A lone tryptophan sits on a helix in this site on DksA, a transcription factor from Pseudomonadota that binds RNA polymerase. Around its ring lie small nonpolar patches and many charged side chains. The binder is a helical miniprotein of 66 residues.

Target sequence: MSEPITLPEGYQPSEEETYMNDYQLEFFRRRLLAWKNELQQEENHASELLQENDWRQADDVDRASLESDTTLELRTTERYHKLIKKIDEALERIQDGSFGYCDETGEEIGLKRLLARPIATLSIEAKERQERLEKQHRKS

Starting binder: QPSPEFLEQAREILERVEEARRLAERGDDEEARRLLKLLFDGPDDARLHMRVAERALEREEEEERQ

This is the structural model for those sequences.
């Protein structure tokens, strides 16, 4: 039975080591899994509120309030699903060796950005260029 | 119970947002915007991240009061 990579206690990715080595990849895998688990708990909580509100409905006044709360929770649940999907995609990138490299240019995304947002697929420079082009298109 | 790994992530997110706020207060708006772009893909994404992070830290604080 193969064992997962053991990280030294207190390990943090640094610029002093090879970019996206096995330790860095395992560090990000653990962060992504912990984040996914927390999002799944939040999604389950939102789903329970939707179910509780449905069975608690007793009169028309409560129904109007319930419909408003239900709409808000559905939007929140959709956002959790989207984020969980992005996390799963990042985990796939770790597995296939593409994690940490910009989808657009192949350049390193960088530890600073990935520590802040491990689901990022573009460097901050590529993201800013994309936003400028979108603004120019909209104005045109 | 939030994991220690996620609690660390949650603290980092909140600290970076506070750093961005301090930058904006000093007039370094462009650097504040760049820091927030590192963290979030827009305001809806930021709200969701902050909500999850804050709830995890609130649960930890409740445990410490015990």
């Amino acid at each position: 039975m193969s064992e997962p990579i053991t990280l030294p206690e207190g390990y943090q990715p640094s610029e002093e080591e090879t970019y996206m080595n096995d330790y860095q990849l395992e560090f990000f895998r653990r962060r992504l899994l912990a984040w996914k688990n927390e999002l799944q708990q939040e999604e389950n909580h939102a789903s329970e509120l939707l179910q509780e509100n449905d069975w608690r409905q007793a009169d028309d006044v409560d129904r109007a309030s319930l419909e408003s709360d239900t709409t808000l929770e559905l939007r929140t649940t959709e956002r959790y699903h989207k984020l969980i999907k992005k996390i799963d995609e990042a985990l796939e990138r770790i597995q296939d060796g593409s994690f940490g490299y910009c989808d657009e240019t192949g350049e390193e995304i960088g530890l600073k950005r990935l520590l802040a947002r491990p689901i990022a697929t573009l460097s901050i420079e590529a993201k800013e260029r994309q936003e400028r082009l979108e603004k120019q298109h909209r104005k045109s | 119970q939030p994991s220690p790994e996620f609690l660390e992530q949650a603290r980092e997110i909140l600290e970076r947002v506070e750093e961005a706020r301090r930058l904006a207060e000093r007039g370094d708006d462009e650097e504040a915007r760049r820091l927030l772009k590192l963290l979030f893909d827009g305001p809806d994404d930021a709200r969701l991240h902050m909500r999850v992070a804050e709830r995890a830290l609130e649960r930890e604080e409740e445990e410490e009061r015990q």

That tryptophan is the target's Trp35, and the binder's first and third helices both reach it. The second helix lies along the target's stretch from Lys112 to Glu131. Every structure and every change in binding described here is computed, and none has been measured. Each mutant is made from the best design so far and compared with it.

The first mutant changes Leu38 to Phe in the binder's second helix and Arg55 to Tyr in its third, and the pair lowers predicted binding. Phe38 keeps the leucine's contacts with target Lys112 and Arg113 and adds Ile124. Tyr55 still lies against target Glu42 but cannot form the arginine's salt bridge. Binder Arg59 also loses its bridge to Glu42, while Arg51 gains one. Lost charge pairing may be the cost, though either mutation could be responsible.

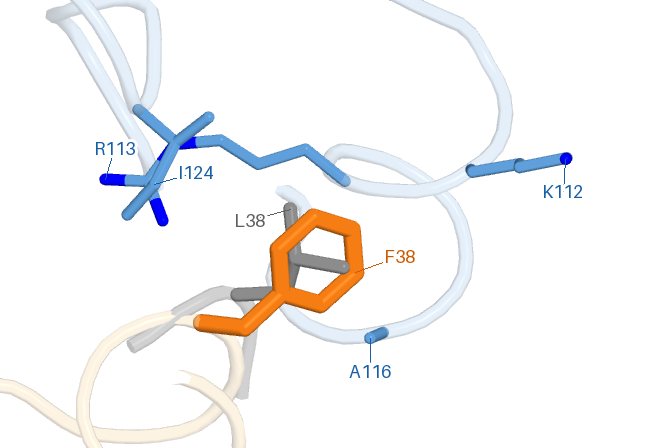
Binder Leu38 to Phe near Lys112, Arg113, Ala116 and Ile124, with the old side chain gray, the new one orange and target residues blue. Here and below, any dashes link polar atoms that lie close in one sampled model; the discussion ignores those that don't recur across predictions.

With Phe6 to Tyr in the first helix, the binder is predicted to outbind the starting design. Both rings rest against target Ala34, Trp35 and Glu38, so the contacts do not explain the gain. Perhaps a hydroxyl suits the polar edge of this patch. Tyr6 is carried forward.

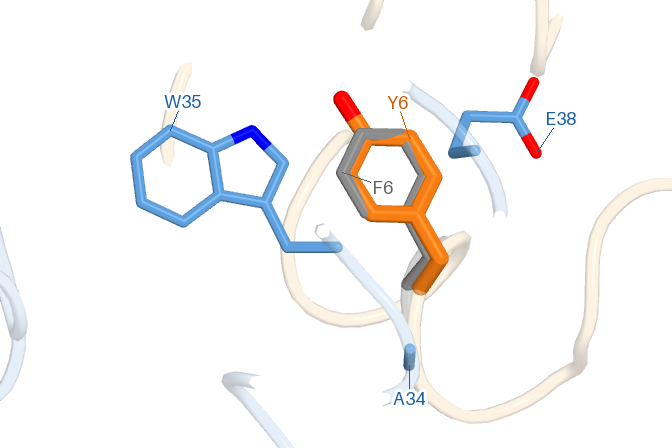
Binder Phe6 to Tyr beside target Ala34, Trp35 and Glu38.

The mutant combining Leu39 to Ile and Arg51 to Val probably binds far worse, according to the prediction. At the end of the second helix, Ile39 keeps the backbone hydrogen bond to target Arg117 but loses contact with Ala116. Position 51, in the third helix, only grazes target Tyr80 either way. Binder Arg47 also ends up near target Arg79, where like charges may repel.

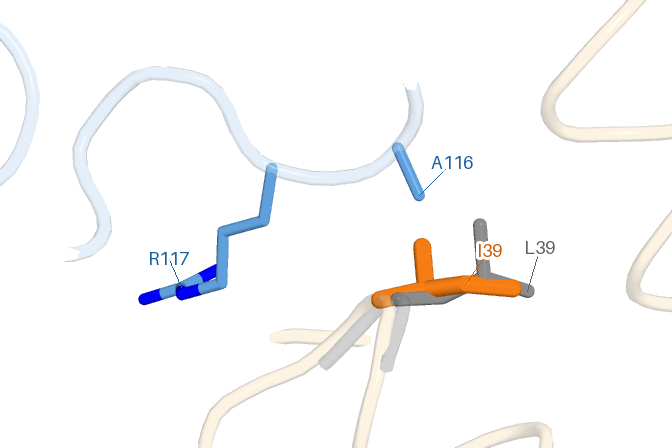
Binder Leu39 to Ile beside target Ala116 and Arg117.

Here Gln9 to Glu, in the first helix, lowers predicted binding. The glutamine lies against target Arg31 and hydrogen bonds to its backbone. Glutamate keeps the contact but has no amide hydrogen to donate, and it forms no salt bridge in exchange. A polar group in this spot may need a partner to make up for the water it displaces.

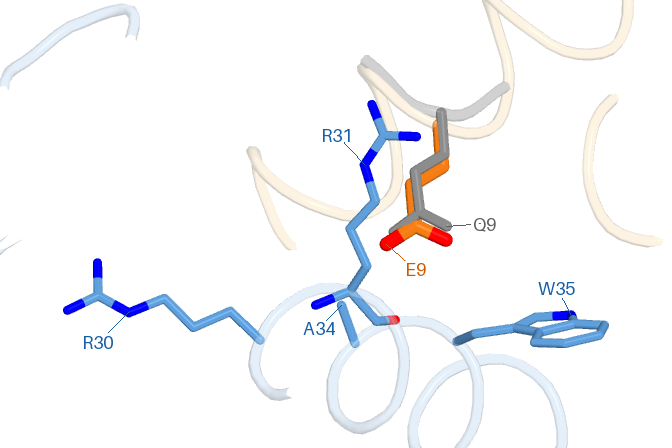
Binder Gln9 to Glu among target Arg30, Arg31, Ala34 and Trp35.

With Glu5 to Pro and Gln9 to Glu together, the modelled binder falls far short of the best design so far, and it cannot be placed reliably on the target. Glu5 only brushed target Ala34. Since Glu9 alone costs less, the proline seems to add harm, perhaps by disturbing the start of the first helix.

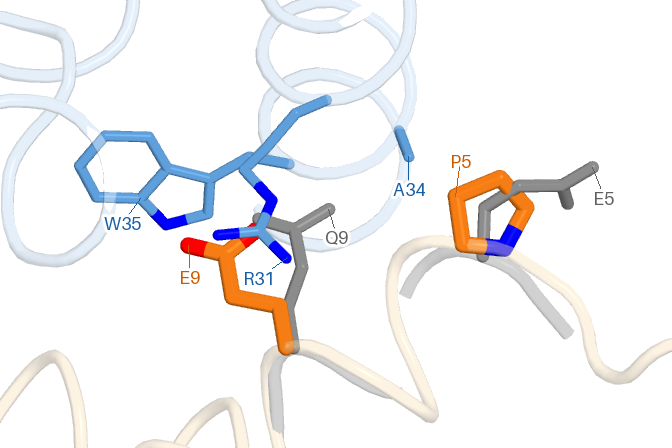
Binder Glu5 to Pro and Gln9 to Glu, with target Arg31, Ala34 and Trp35.

The Phe40 to Asp mutant is expected to bind far worse. In the loop after the second helix, either side chain only skims target Arg117. The neighboring binder Asp41 even gains a salt bridge to target Arg113, so the interface offers little explanation. The phenylalanine may help hold the binder's own loop in shape.

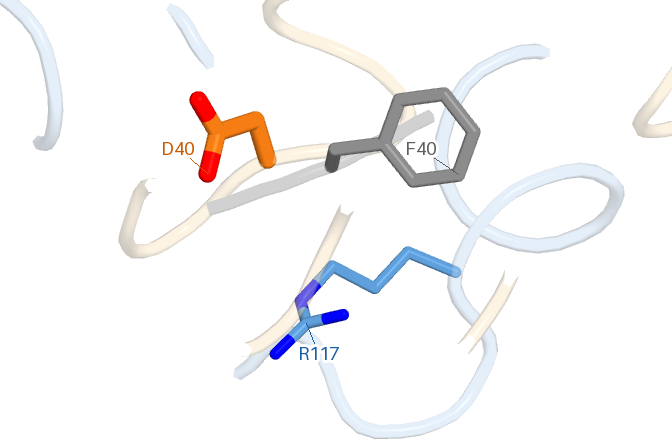
Binder Phe40 to Asp near target Arg117.

Here Pro2 to His and Leu39 to Val sharply lower predicted binding. Near the binder's N terminus, His2 gives up a faint contact with target Glu38. Val39 retains both the Ala116 contact and the backbone bond to Arg117, leaving no obvious cause. Valine, like isoleucine, branches close to the backbone and suits helices less well than leucine, but neither is tested alone.

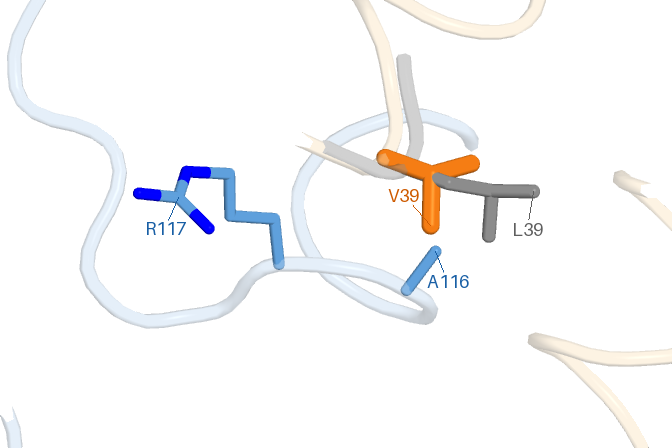
Binder Leu39 to Val beside target Ala116 and Arg117.

With Ser3 to Val and Arg34 to Gln, the binder is predicted to underperform the best design so far. Both positions are marginal here: the first trades a light touch on target Ala34 for one on Glu38, and Gln34, in the second helix, just reaches target Glu128. Binder Glu8 loses its hydrogen bond to target Gln12, and Lys37 its backbone bond to Arg113. Serine often caps the start of a helix, so the harm could be indirect.

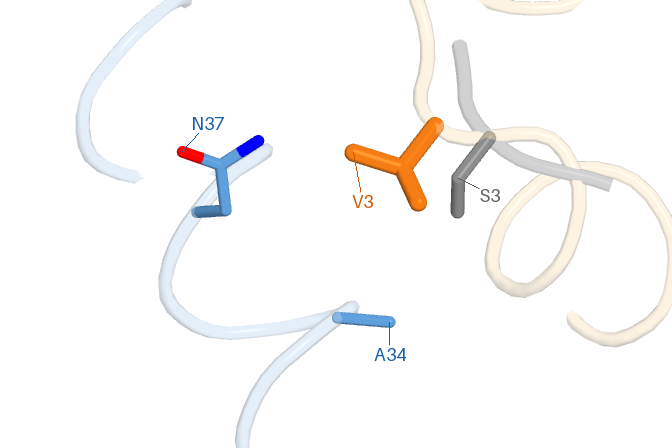
Binder Ser3 to Val near target Ala34 and Asn37.

The Glu12 to Trp mutant binds far worse in the model. This first-helix glutamate forms a salt bridge with target Arg31, whereas the tryptophan leans on Ala116. A bulky ring against an alanine seems a poor trade for a charge beside an arginine.

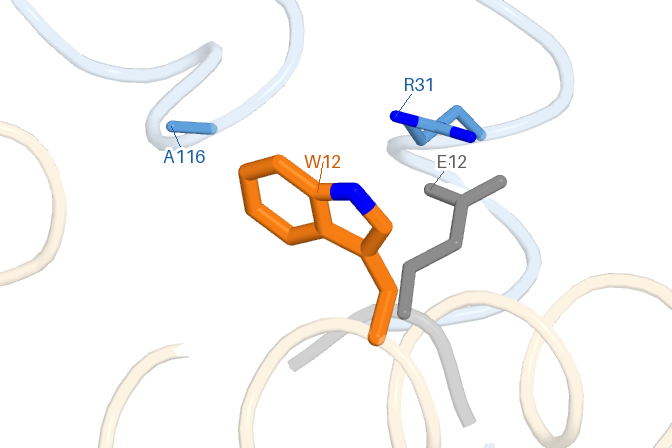
Binder Glu12 to Trp with target Arg31 and Ala116.

Here Gln9 to Asn lowers predicted binding. Asparagine keeps the amide but is a carbon shorter, and although it still meets target Arg31, the hydrogen bond to the backbone is gone. As with glutamate, a polar group seems to be left without its partner.

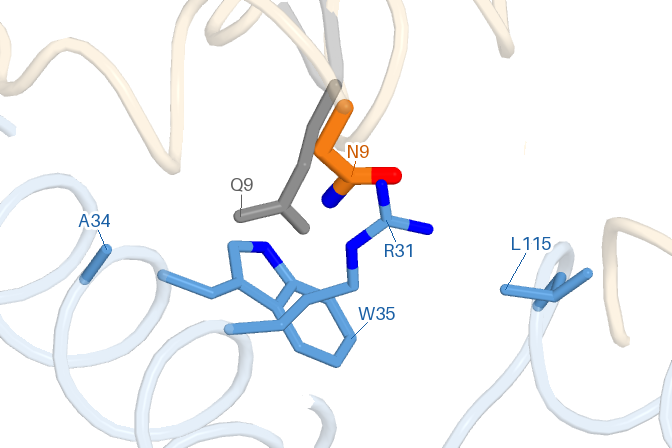
Binder Gln9 to Asn among target Arg31, Ala34, Trp35 and Leu115.

With Phe40 to Tyr, the modelled binder trails the best design so far. The ring still only skims target Arg117. Binder Asp41 gains a salt bridge to that arginine, while Leu38 slips off target Lys112. Keeping a ring costs less than aspartate does, which fits a structural role for this loop residue.

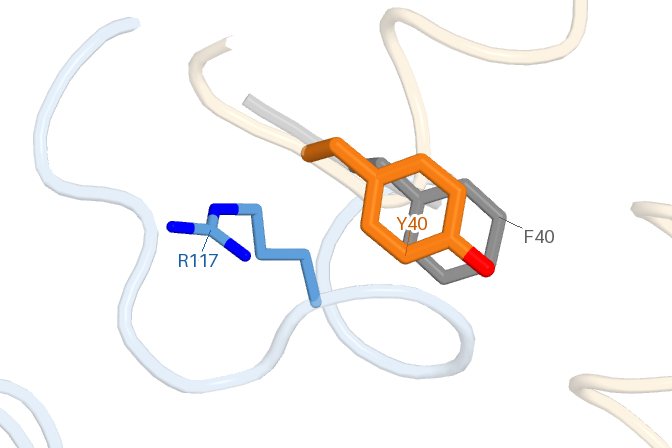
Binder Phe40 to Tyr near target Arg117.

The mutant with Gln9 to Leu and Asp45 to Glu probably binds better, as computed. Leu9 gives up the hydrogen bond but touches target Trp35 and Ala116 as well as Arg31, and it has no polar group to satisfy. In the third helix, the longer Glu45 keeps the salt bridge to target Arg117, adds one to Lys86 and rests on Leu83. Meanwhile, binder Glu8 takes over the Arg31 bridge from Glu12. Either mutation could supply the gain, and both are carried forward.

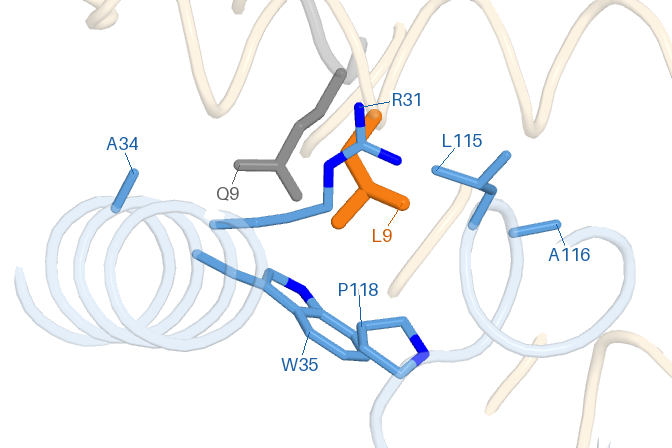
Binder Gln9 to Leu among target Arg31, Ala34, Trp35, Leu115, Ala116 and Pro118.

Here Phe40 to Trp, together with Glu45 back to Asp, greatly lowers predicted binding. Asp45 still pairs with target Arg117 but no longer reaches Lys86 or Leu83. Trp40 has only the usual faint contact with Arg117. Since other replacements for Phe40 also fare poorly, the shorter acid cannot take all the blame with any certainty.

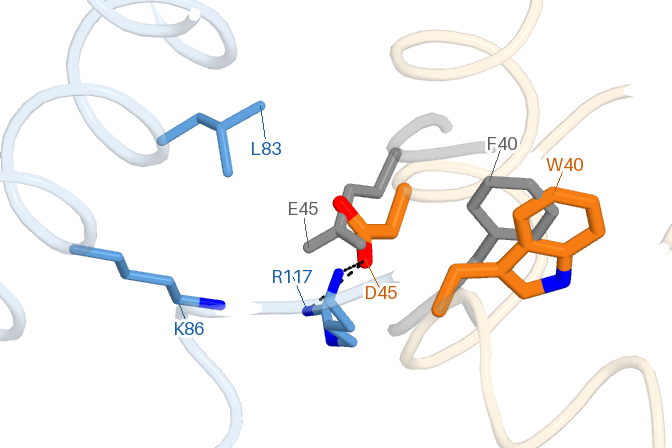
Binder Glu45 to Asp and Phe40 to Trp, with target Leu83, Lys86 and Arg117.

With Leu38 to Met and His49 to Leu, the binder is predicted to outbind the best design so far. In that design, Leu38 touches target Ile124 and makes a backbone hydrogen bond to Arg113. The flexible methionine keeps both and also lies along Lys112 and Arg113, whose carbon stems offer nonpolar surface. In the third helix, Leu49 keeps the histidine's contact with target Trp35 and adds Leu83. Binder Arg34 also gains a salt bridge to target Glu125. Both mutations plausibly improve the fit, and they are kept as a pair.

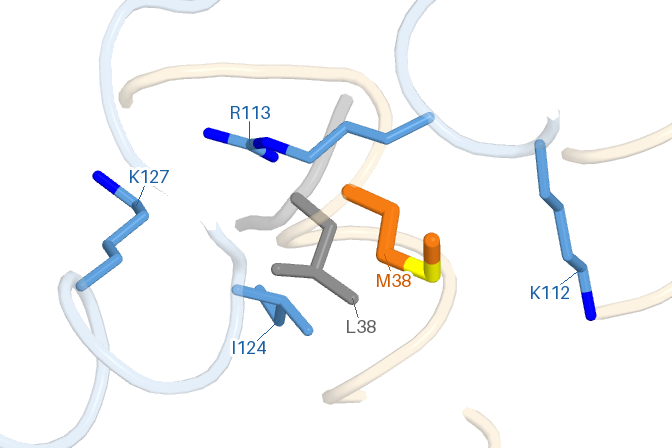
Binder Leu38 to Met among target Lys112, Arg113, Ile124 and Lys127.

The Leu9 to Ile mutant is expected to bind far worse. Isoleucine still touches target Arg31 and Trp35 but misses Ala116. Binder Glu8 loses its bridge to Arg31, and Arg16 its hydrogen bond to the backbone of target Lys112. The two side chains are isomers, so shape appears to matter here as well as oiliness.

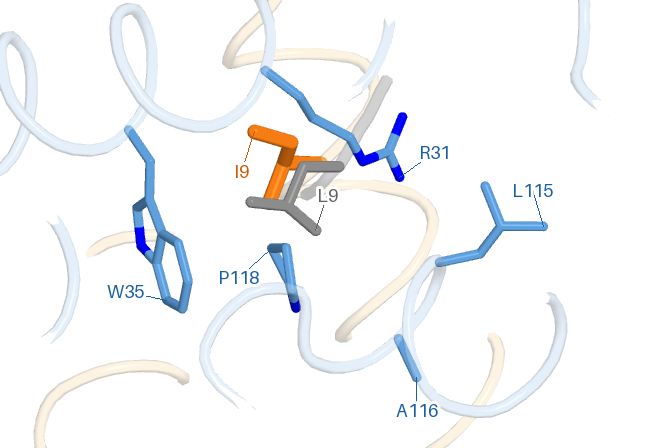
Binder Leu9 to Ile among target Arg31, Trp35, Leu115, Ala116 and Pro118.

Here Pro2 to Asn and Val52 to Tyr lower predicted binding by a wide margin. Asn2 makes no lasting contact. In the third helix, Val52 sits among target Leu39, Glu42 and Tyr80, while the tyrosine leaves the last two for Trp35 and Glu38. Binder Arg16 also loses hold of target Lys112 and Ala116. The ring may be too big for the valine's space, though losing the proline could matter too.

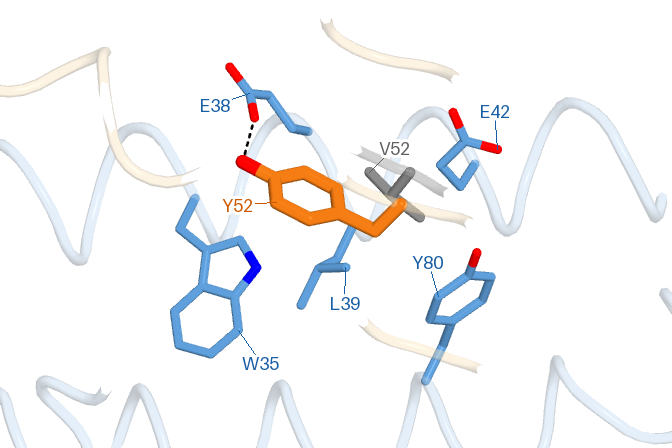
Binder Val52 to Tyr among target Trp35, Glu38, Leu39, Glu42 and Tyr80.

With Leu9 to Trp and Arg51 to Pro, the modelled binder underperforms the best design so far. Trp9 keeps target Arg31 and Trp35, trades Ala116 for Pro118 and hydrogen bonds to the backbone of Leu115, while binder Tyr6 loses Ala34. Position 51 has no consistent target contact either way, but proline in mid-helix tends to cause a kink. The tryptophan's own effect remains unclear.

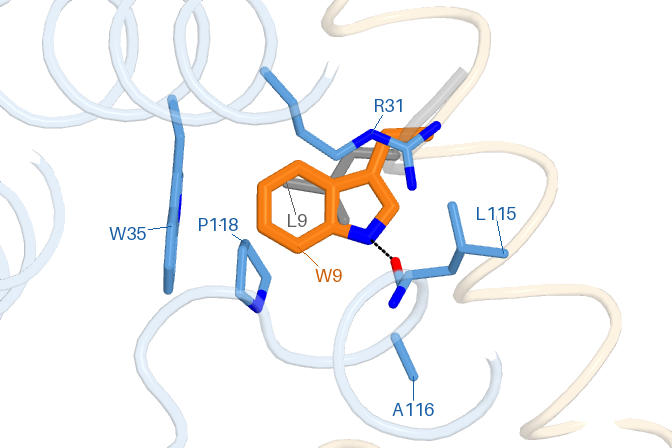
Binder Leu9 to Trp among target Arg31, Trp35, Leu115, Ala116 and Pro118.

The Met38 to Glu mutant binds far worse in the prediction. An acid might seem a natural partner for target Lys112 and Arg113, yet Glu38 holds neither these nor Ile124. The whole binder shifts, and its Arg34 comes away from target Ile124, Glu125 and Glu128. The position seems to need nonpolar contact more than opposite charge.

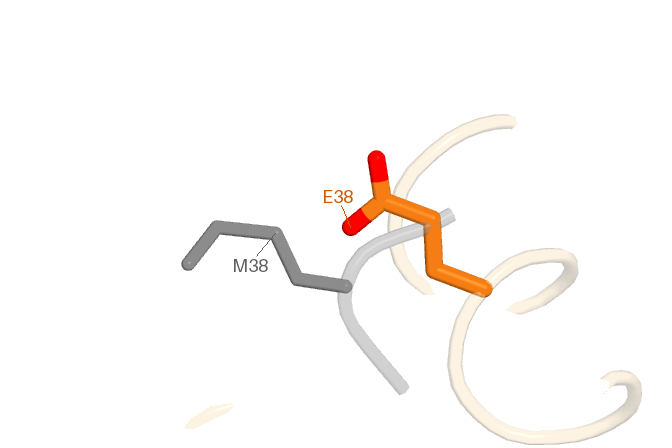
Binder Met38 to Glu, with the earlier binder overlaid on the new pose and no target residues drawn.

The best design overall carries Phe6 to Tyr, Gln9 to Leu, Leu38 to Met, Asp45 to Glu and His49 to Leu. It is predicted to bind far better than the start, with a confidently modelled interface.

Final binder: QPSPEYLELAREILERVEEARRLAERGDDEEARRLLKMLFDGPDEARLLMRVAERALEREEEEERQ

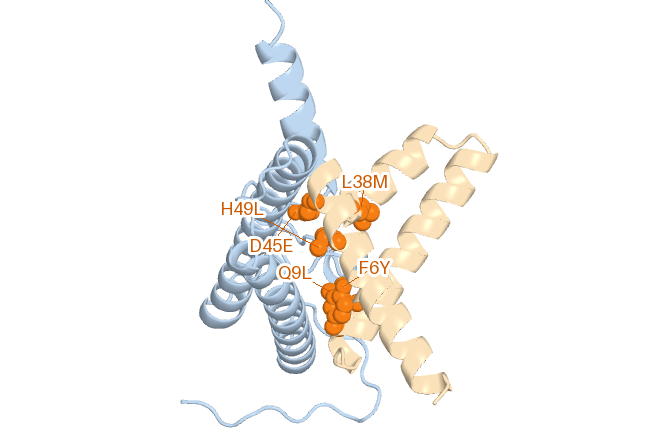
The final complex, with the target pale blue, the binder pale orange and side chains that differ from the start shown as orange spheres.

The predictions favor a binder that surrounds the target's Trp35 with well-fitted side chains: tyrosine at binder position 6, leucine at 9 reaching across to Ala116, and leucine at 49 reaching Leu83. A small nonpolar residue at 52 suits the space by target Tyr80, and a flexible nonpolar one at 38 suits Lys112, Arg113 and Ile124. Apart from Tyr6, the new residues arrive in pairs, so their separate contributions are less certain.

Around that core, the favored design matches charges. Binder Glu45 spans target Lys86 and Arg117, acids at 8, 41 and 44 meet Arg31, Lys127 and Arg79, and basic residues at 34, 37, 55 and 59 face the target's glutamates.

The predictions argue against glutamate at binder position 38, against glutamate, asparagine or isoleucine at 9, against tryptophan at 12, and against replacing Phe40, however little it touches the target. More tentatively, they discourage prolines introduced into helices, isoleucine or valine at 39, and a large ring at 52.